Interviewer: A tryptophan near the start of the target chain stands out in this mostly helical site. The target is a putative transcriptional regulatory protein from Mycobacterium tuberculosis.

Its sequence is: MTTWSAAMRQLREIGGEEAVRTFARRRIDAILADVAPADGPDDAALEAAAERIATALSKAGYVATTTRVGGPIHGVQICQHHCPVSHVAEEFPELCETEQQAMAEVLGTHVQRLATIVNGDCACTTHVPLSPAPSPRPPATSTEGASR

The starting minibinder, 76 residues long, is: SSSSEIFDKEMDKKFKEINDVIKKNDKDAAKKVDKIAAKMYKIIAKYADDDDELKDLAELIELIFILALKKLKKKK

Predicted starting complex, target first:
């Protein structure tokens, strides 16, 4: 456990924040290496990609699941119920930051980290916004406008 | 666990040894870094709890050694 902390501190001492970010990014990239990116921006593609991310994270020890949430902010949440690096992520936020960045890249969209184990929450929760219910469009914009 | 404490203590000692070798930077520094690396890989192979921890620590150690060797070349 403290071996990780000593190693990360050693890496920072030798190569600075850039070296730490390089390791953190390589680590999450390896975890997600076989995860196919979202096949499009539609809700089904995003949900399928989120499930693939959760599966890959679970293979790496995060015990991750997905949960669909409703209400004003419709979305799917990737919930990581265990963090195998929680003991170092407090001192090295690059680990969590690169994780979020890598998820956003796989999904092709912005994601919101709502909760983290290092802040004392029960799980790390990443919210993937999905399209809201279709909003009504004004009829004046939907038809054969004069400027076809 | 007590195995986790032994692992941490042994690895911490090796990290201190790397730092000392880099600071001294004598003509044998690169060989000493390589020898320390080999010992650290044996320690993680013996004590790592699972394949994911082994992979993470091996990657981290590899990056440390790459940068350590670059630092030795660049300074001298």
């Amino acid at each position: 456990m403290t071996t990780w902390s000593a190693a990360m501190r050693q890496l920072r001492e030798i190569g600075g924040e850039e070296a730490v970010r390089t390791f953190a990014r390589r680590r999450i990239d390896a975890i997600l290496a076989d995860v196919a990116p979202a096949d499009g921006p539609d809700d089904a593609a995003l949900e399928a990609a989120a499930e693939r991310i959760a599966t890959a994270l679970s293979k790496a020890g995060y015990v991750a699941t997905t949960t669909r949430v409703g209400g004003p902010i419709h979305g799917v949440q990737i919930c990581q119920h265990h963090c195998p690096v929680s003991h170092v992520a407090e001192e090295f936020p690059e680990l969590c930051e690169t994780e979020q960045q890598a998820m956003a890249e796989v999904l092709g969209t912005h994601v919101q980290r709502l909760a983290t184990i290092v802040n004392g929450d029960c799980a790390c929760t990443t919210h993937v916004p999905l399209s809201p219910a279709p909003s009504p469009r004004p009829p004046a914009t939907s038809t054969e406008g004069a400027s076809r | 666990s007590s195995s986790s404490e032994i692992f941490d203590k042994e690895m911490d000692k090796k990290f201190k040894e790397i730092n000392d070798v880099i600071k001294k930077n004598d003509k044998d520094a690169a060989k000493k870094v390589d020898k320390i690396a080999a010992k650290m890989y044996k320690i993680i192979a013996k004590y790592a709890d699972d394949d994911d921890e082994l992979k993470d620590l091996a990657e981290l150690i590899e990056l440390i050694f790459i940068l350590a060797l670059k630092k030795l070349k660049k300074k001298k």

How do the two fit together?

Designer: All structures and binding changes here are computed predictions, not measurements. The binder's first helix lies along the target from Thr2 to Ile14. Its third helix meets much of that stretch too, including Trp4, and reaches the target's Phe23, Arg27 and Ala60. Each variant adds a mutation to the best binder so far, the template, and is compared with it.

Interviewer: Consider Asp8 to Glu in the binder. Is it worth it?

Designer: Not for binding; no change is expected. In the first helix, Asp8 hydrogen-bonds to the target's Thr2 and Thr3, whereas the longer glutamate only grazes Thr3. Those bonds appear dispensable here. The template keeps Asp8.

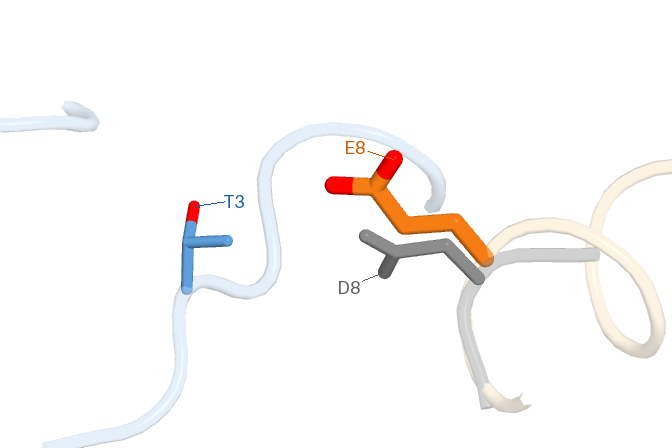
Asp8 to Glu near target Thr3, with the old binder overlaid on the new pose, the old side chain gray, the new one orange and the target's residues blue. Dashes in these pictures mark polar contacts in a single prediction; the text goes by what most predictions agree on, which may be fewer bonds.

Interviewer: What does Phe7 to Met do to binding?

Designer: It strengthens predicted binding greatly. The first-helix phenylalanine rests against the target's Thr3, while the slimmer, more flexible methionine hardly reaches it, so the contacts don't explain the gain. This variant becomes the template.

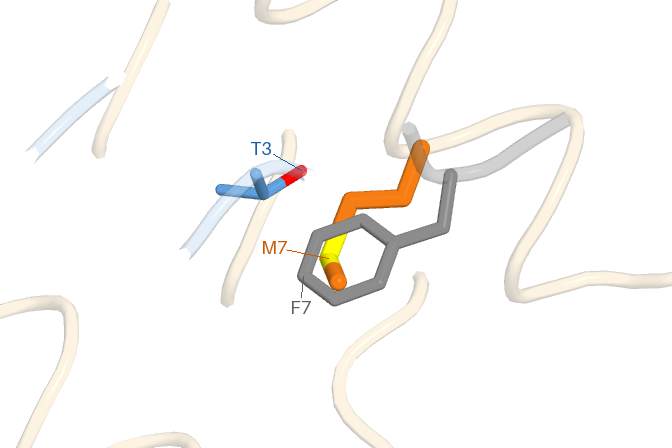
Phe7 to Met beside the target's Thr3.

Interviewer: Can the Leu57 to Ala variant out-bind the template?

Designer: No, it is predicted to fall far short. Leu57, in the third helix, sits against the target's Thr3 and Trp4, and alanine scarcely reaches either. Losing that nonpolar cover for the tryptophan probably outweighs a new contact between binder Lys71 and target Ile14. Leu57 stays.

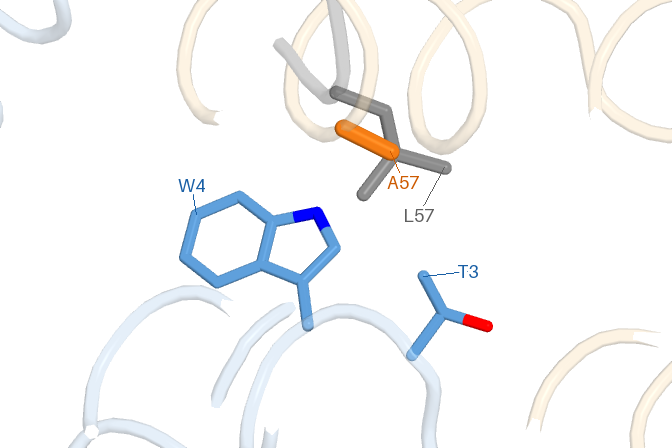
Leu57 to Ala with the target's Thr3 and Trp4.

Interviewer: Judge the Ile66 to Lys variant: does binding drop?

Designer: No, it holds steady in the prediction. Ile66, on the third helix, has no lasting contact with the target. Lysine brings a positive charge near the target's Arg26, but any repulsion seems too weak to matter. The template is unchanged.

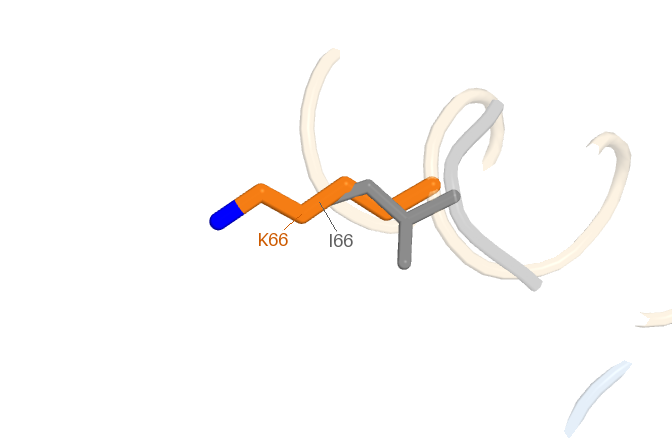
Ile66 to Lys, with no target residue near enough to draw.

Interviewer: Assume Lys55 to Ala is introduced. Is binding predicted to drop?

Designer: No, it is predicted to stay level. This third-helix lysine only brushes the target's Ala30, and alanine makes no stable contact, so there is apparently little to lose. Lys55 remains.

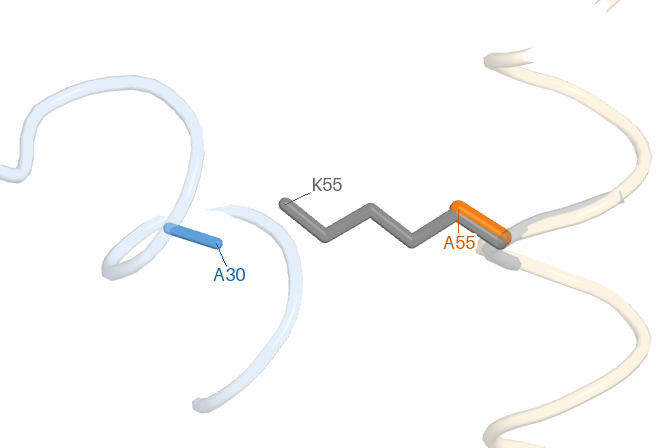
Lys55 to Ala near the target's Ala30.

Interviewer: What's the likely effect of Asp52 to Gln?

Designer: A gain in binding is predicted. In the template, Asp52 of the third helix skims the target's Lys59 and Ala60. Glutamine, longer and uncharged, settles against Ala60, and that closer fit may account for the gain. Gln52 joins Met7 in the template.

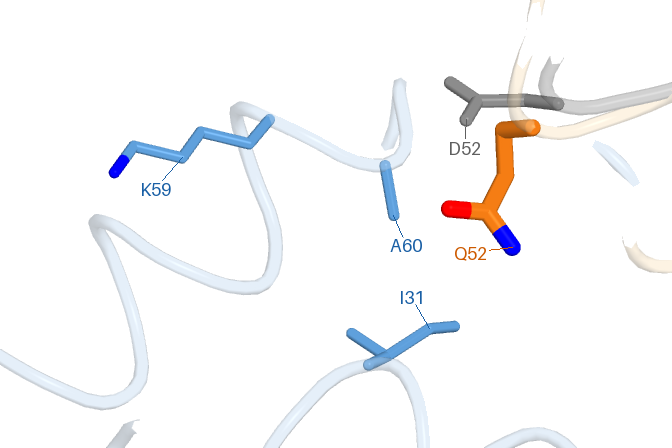
Asp52 to Gln with the target's Ile31, Lys59 and Ala60.

Interviewer: Is Asp56 to Phe worth making?

Designer: Probably not; binding is predicted to fall. Asp56, in the third helix, lies against the target's Trp4 and Arg27 and forms a salt bridge with the arginine. Phenylalanine touches both and adds the target's Ala30 and Ile31, but cannot pair with the charge. Binder Asn19 also loses its hydrogen bond to target Gln10, and binder Glu59 its contact with target Phe23. The added nonpolar contact seems not to repay these losses, so Asp56 stays.

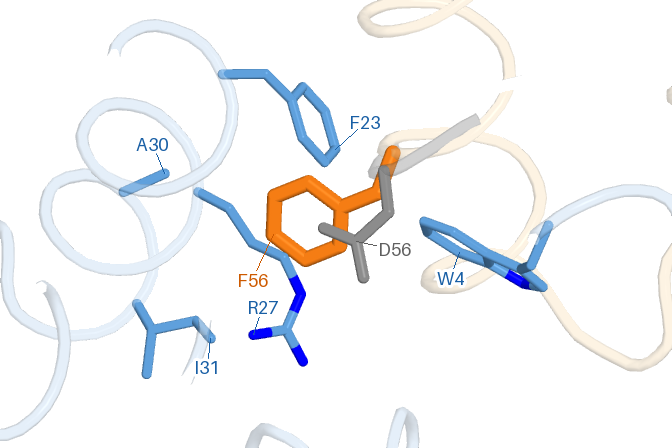
Asp56 to Phe among the target's Trp4, Phe23, Arg27, Ala30 and Ile31.

Interviewer: What does Glu59 to Asp do to binding?

Designer: Nothing notable; predicted binding holds steady. From the third helix, either acid leans on the target's Phe23, but only the longer glutamate forms a salt bridge with its Arg26. That bridge appears to contribute little. The template retains Glu59.

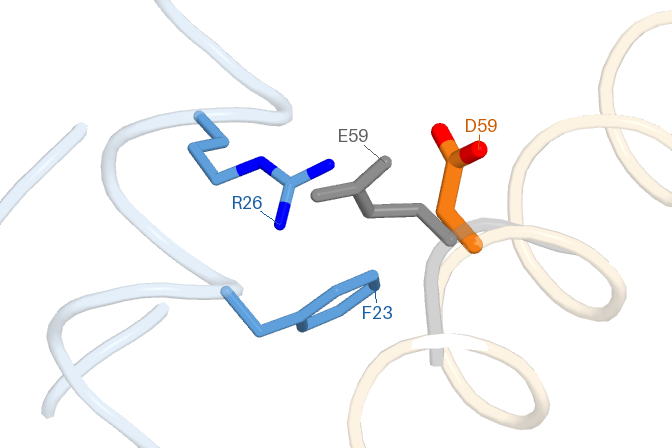
Glu59 to Asp with the target's Phe23 and Arg26.

Interviewer: Can the Asp12 to Asn variant beat the template?

Designer: No, the prediction is a tie. Asp12, in the first helix, just reaches the target's Met1, and asparagine hydrogen-bonds to that residue's backbone. Chain ends are often mobile, which may limit the value of such a bond. The mutation is left out.

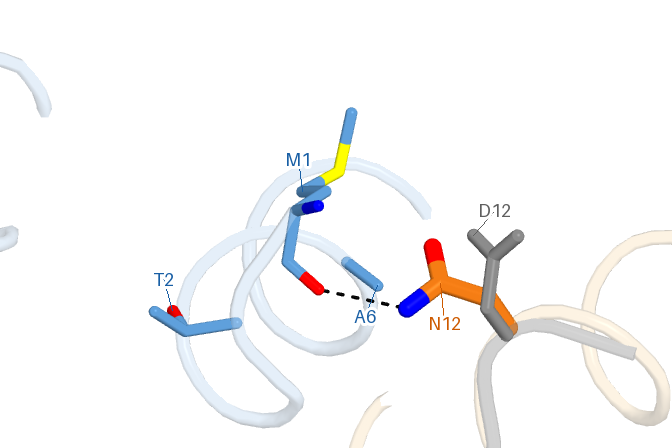
Asp12 to Asn near the target's Met1, Thr2 and Ala6.

Interviewer: Take Glu62 to Ser: does binding drop?

Designer: No, it is expected to hold. Neither side chain engages the target consistently from this third-helix position, which probably explains the indifference to size and charge. Glu62 stays.

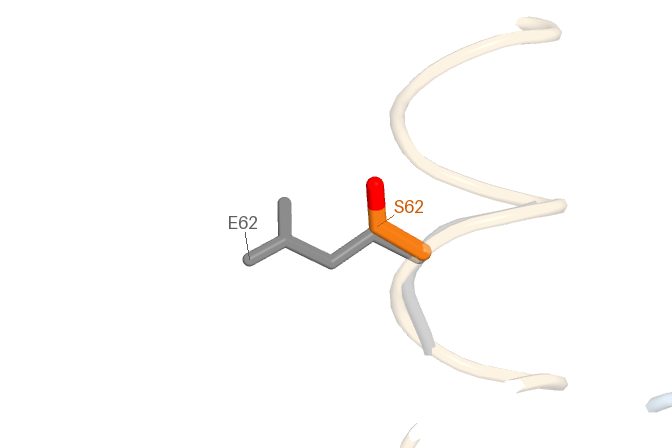
Glu62 to Ser, with no target residue close enough to show.

Interviewer: Suppose the mutation is Leu54 to Ala. Is binding predicted to fall?

Designer: No, it is predicted to stay level. Neither residue at this third-helix position keeps contact with the target. Binder Leu60 picks up a contact with target Leu11, without evident benefit, and the template stands.

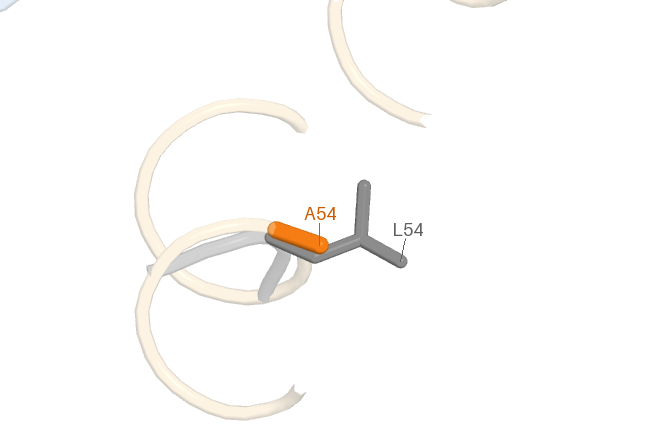
Leu54 to Ala, with no target residue within drawing range.

Interviewer: What's the likely effect of Phe15 to Tyr?

Designer: A large loss in predicted binding. Both rings reach from the first helix to the target's Ala6, Ala7 and Gln10, and binder Asp8 even gains contact with target Thr3, so the contacts don't explain it. One possibility is that tyrosine's hydroxyl is poorly accommodated near the nonpolar alanines. Phe15 is kept.

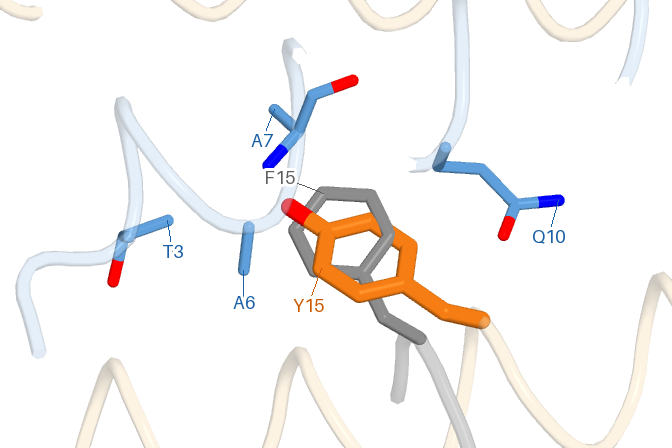
Phe15 to Tyr with the target's Thr3, Ala6, Ala7 and Gln10.

Interviewer: How about Ile22 to Met? Is that worthwhile?

Designer: Not for binding; no change is expected. In the template, this first-helix isoleucine only grazes the target's Ile14, and methionine has no persistent contact. The position seems peripheral, and Ile22 remains.

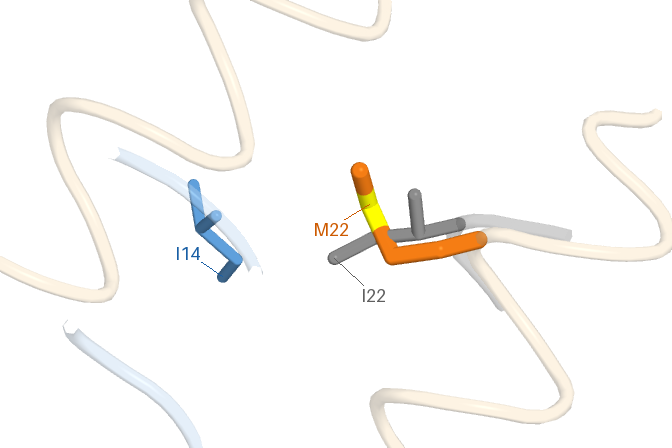
Ile22 to Met near the target's Ile14.

Interviewer: What does Asp8 to Ile do to binding?

Designer: It weakens predicted binding. Isoleucine rests on the target's Thr2 and Thr3 and has a backbone hydrogen bond to Thr3, but its side chain cannot hydrogen-bond as aspartate's does. Glutamate also gives up those bonds and ties, so their loss alone is an unlikely cause.

The branched, nonpolar side chain may instead shift the fit. Binder Met7 gains contact with target Thr3, while binder Leu60 and Ile64 lose the target's Trp4 and Ala7, respectively. Asp8 stays.

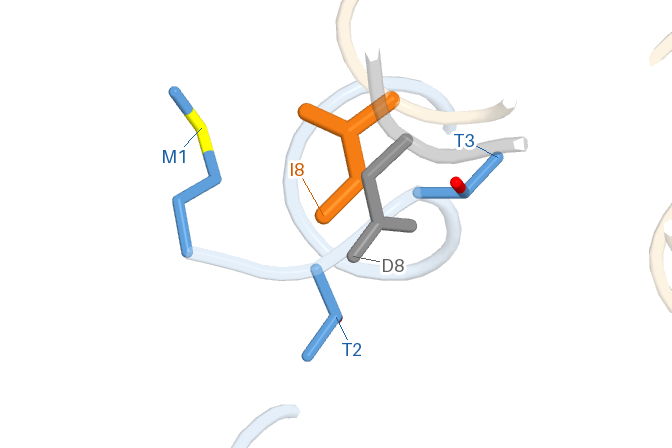
Asp8 to Ile beside the target's Met1, Thr2 and Thr3.

Interviewer: Can the Asn19 to Ser variant out-bind the template?

Designer: No, they are predicted to tie. Asn19, in the first helix, hydrogen-bonds to the target's Gln10, which the shorter serine hardly reaches. This suggests that losing the same bond is not the main problem with Asp56 to Phe. The template keeps Asn19.

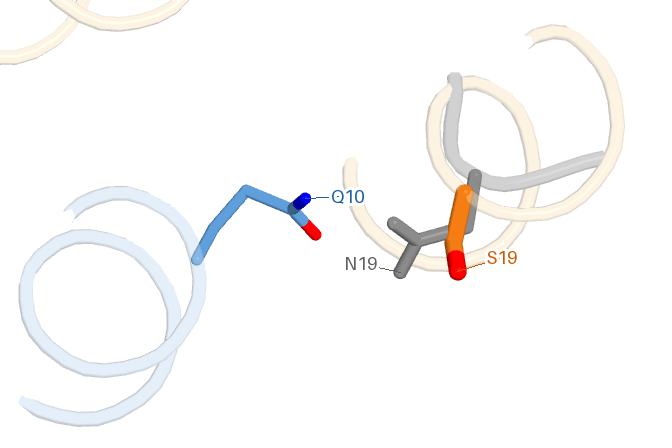
Asn19 to Ser with the target's Gln10.

Interviewer: Judge Leu63 to Glu: does binding drop?

Designer: Yes, predicted binding drops. Leu63, in the third helix, lies against the target's Phe23. Glutamate instead contacts the target's Leu11 and forms a salt bridge with its Arg26, while binder Glu59 also loses touch with Phe23. A charge probably suits this nonpolar patch poorly, even with a partner nearby. Leu63 stays.

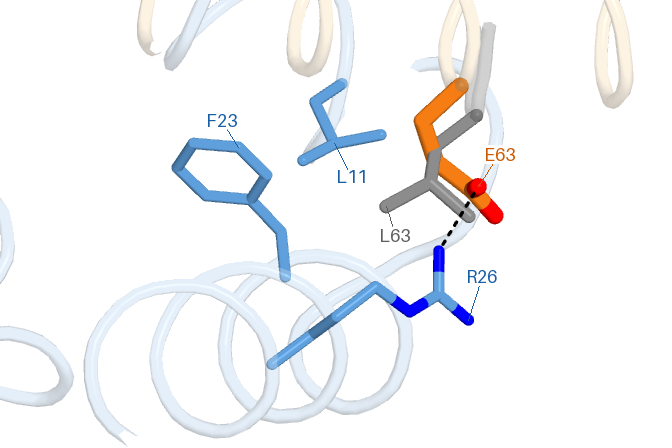
Leu63 to Glu among the target's Leu11, Phe23 and Arg26.

Interviewer: Assume Leu67 to Ala is introduced. Is binding expected to drop?

Designer: No, it is expected to stay level. Alanine still meets the target's Ile14 from the third helix, as leucine does, and binder Ile22 now rests against Ile14 too, perhaps making up for the lost bulk. The mutation is not carried forward.

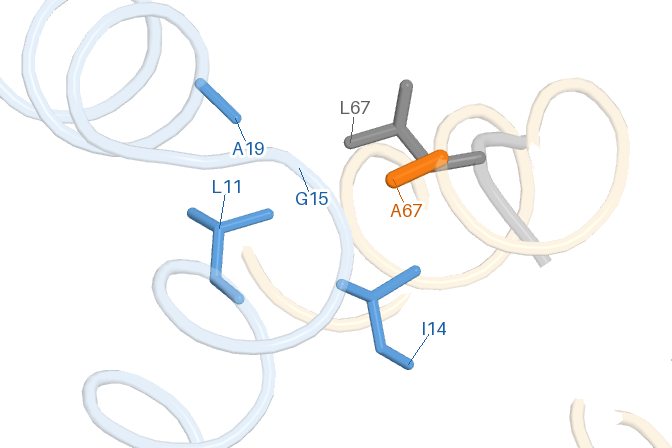
Leu67 to Ala with the target's Leu11, Ile14, Gly15 and Ala19.

Interviewer: What's the likely effect of Leu63 to Met?

Designer: No real change in binding is predicted. Methionine preserves leucine's contact with the target's Phe23 and adds its Leu11 and Thr22. Set beside the glutamate variant, this suggests that nonpolar contact with Phe23 matters more than extra reach. Leu63 remains.

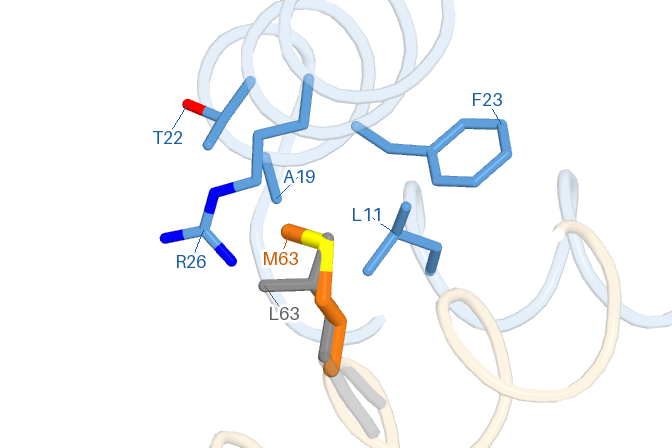
Leu63 to Met among the target's Leu11, Ala19, Thr22, Phe23 and Arg26.

Interviewer: Which design comes out best overall?

Designer: The one carrying Phe7 to Met and Asp52 to Gln. It is predicted to bind far better than the starting design, and its interface is modelled with confidence.

Its sequence is: SSSSEIMDKEMDKKFKEINDVIKKNDKDAAKKVDKIAAKMYKIIAKYADDDQELKDLAELIELIFILALKKLKKKK

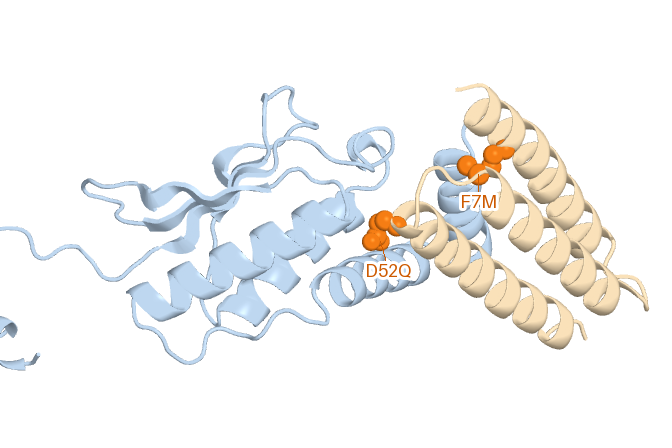
The whole final complex, with the target pale blue, the binder pale orange and the changed side chains, Met7 and Gln52, as orange spheres.

Interviewer: What does this target want from a binder?

Designer: The predictions favor a nonpolar center: phenylalanine at binder position 15 over the target's Ala6 and Ala7, leucine at 57 against its Thr3 and Trp4, and leucine or methionine at 63 against its Phe23. Binder Leu60 and Ile64 also sit in that center, though no variant tests them. Around it, they favor methionine at binder position 7, glutamine at 52 beside target Ala60, aspartate at 56 paired with target Arg27, and either acidic residue at 8.

In the binder, they argue against shrinking Leu57 to alanine, adding a hydroxyl to Phe15, putting glutamate at 63, or replacing Asp8 or Asp56 with a bulky nonpolar residue. Added contacts alone are a poor guide, since several variants gain them with no predicted improvement.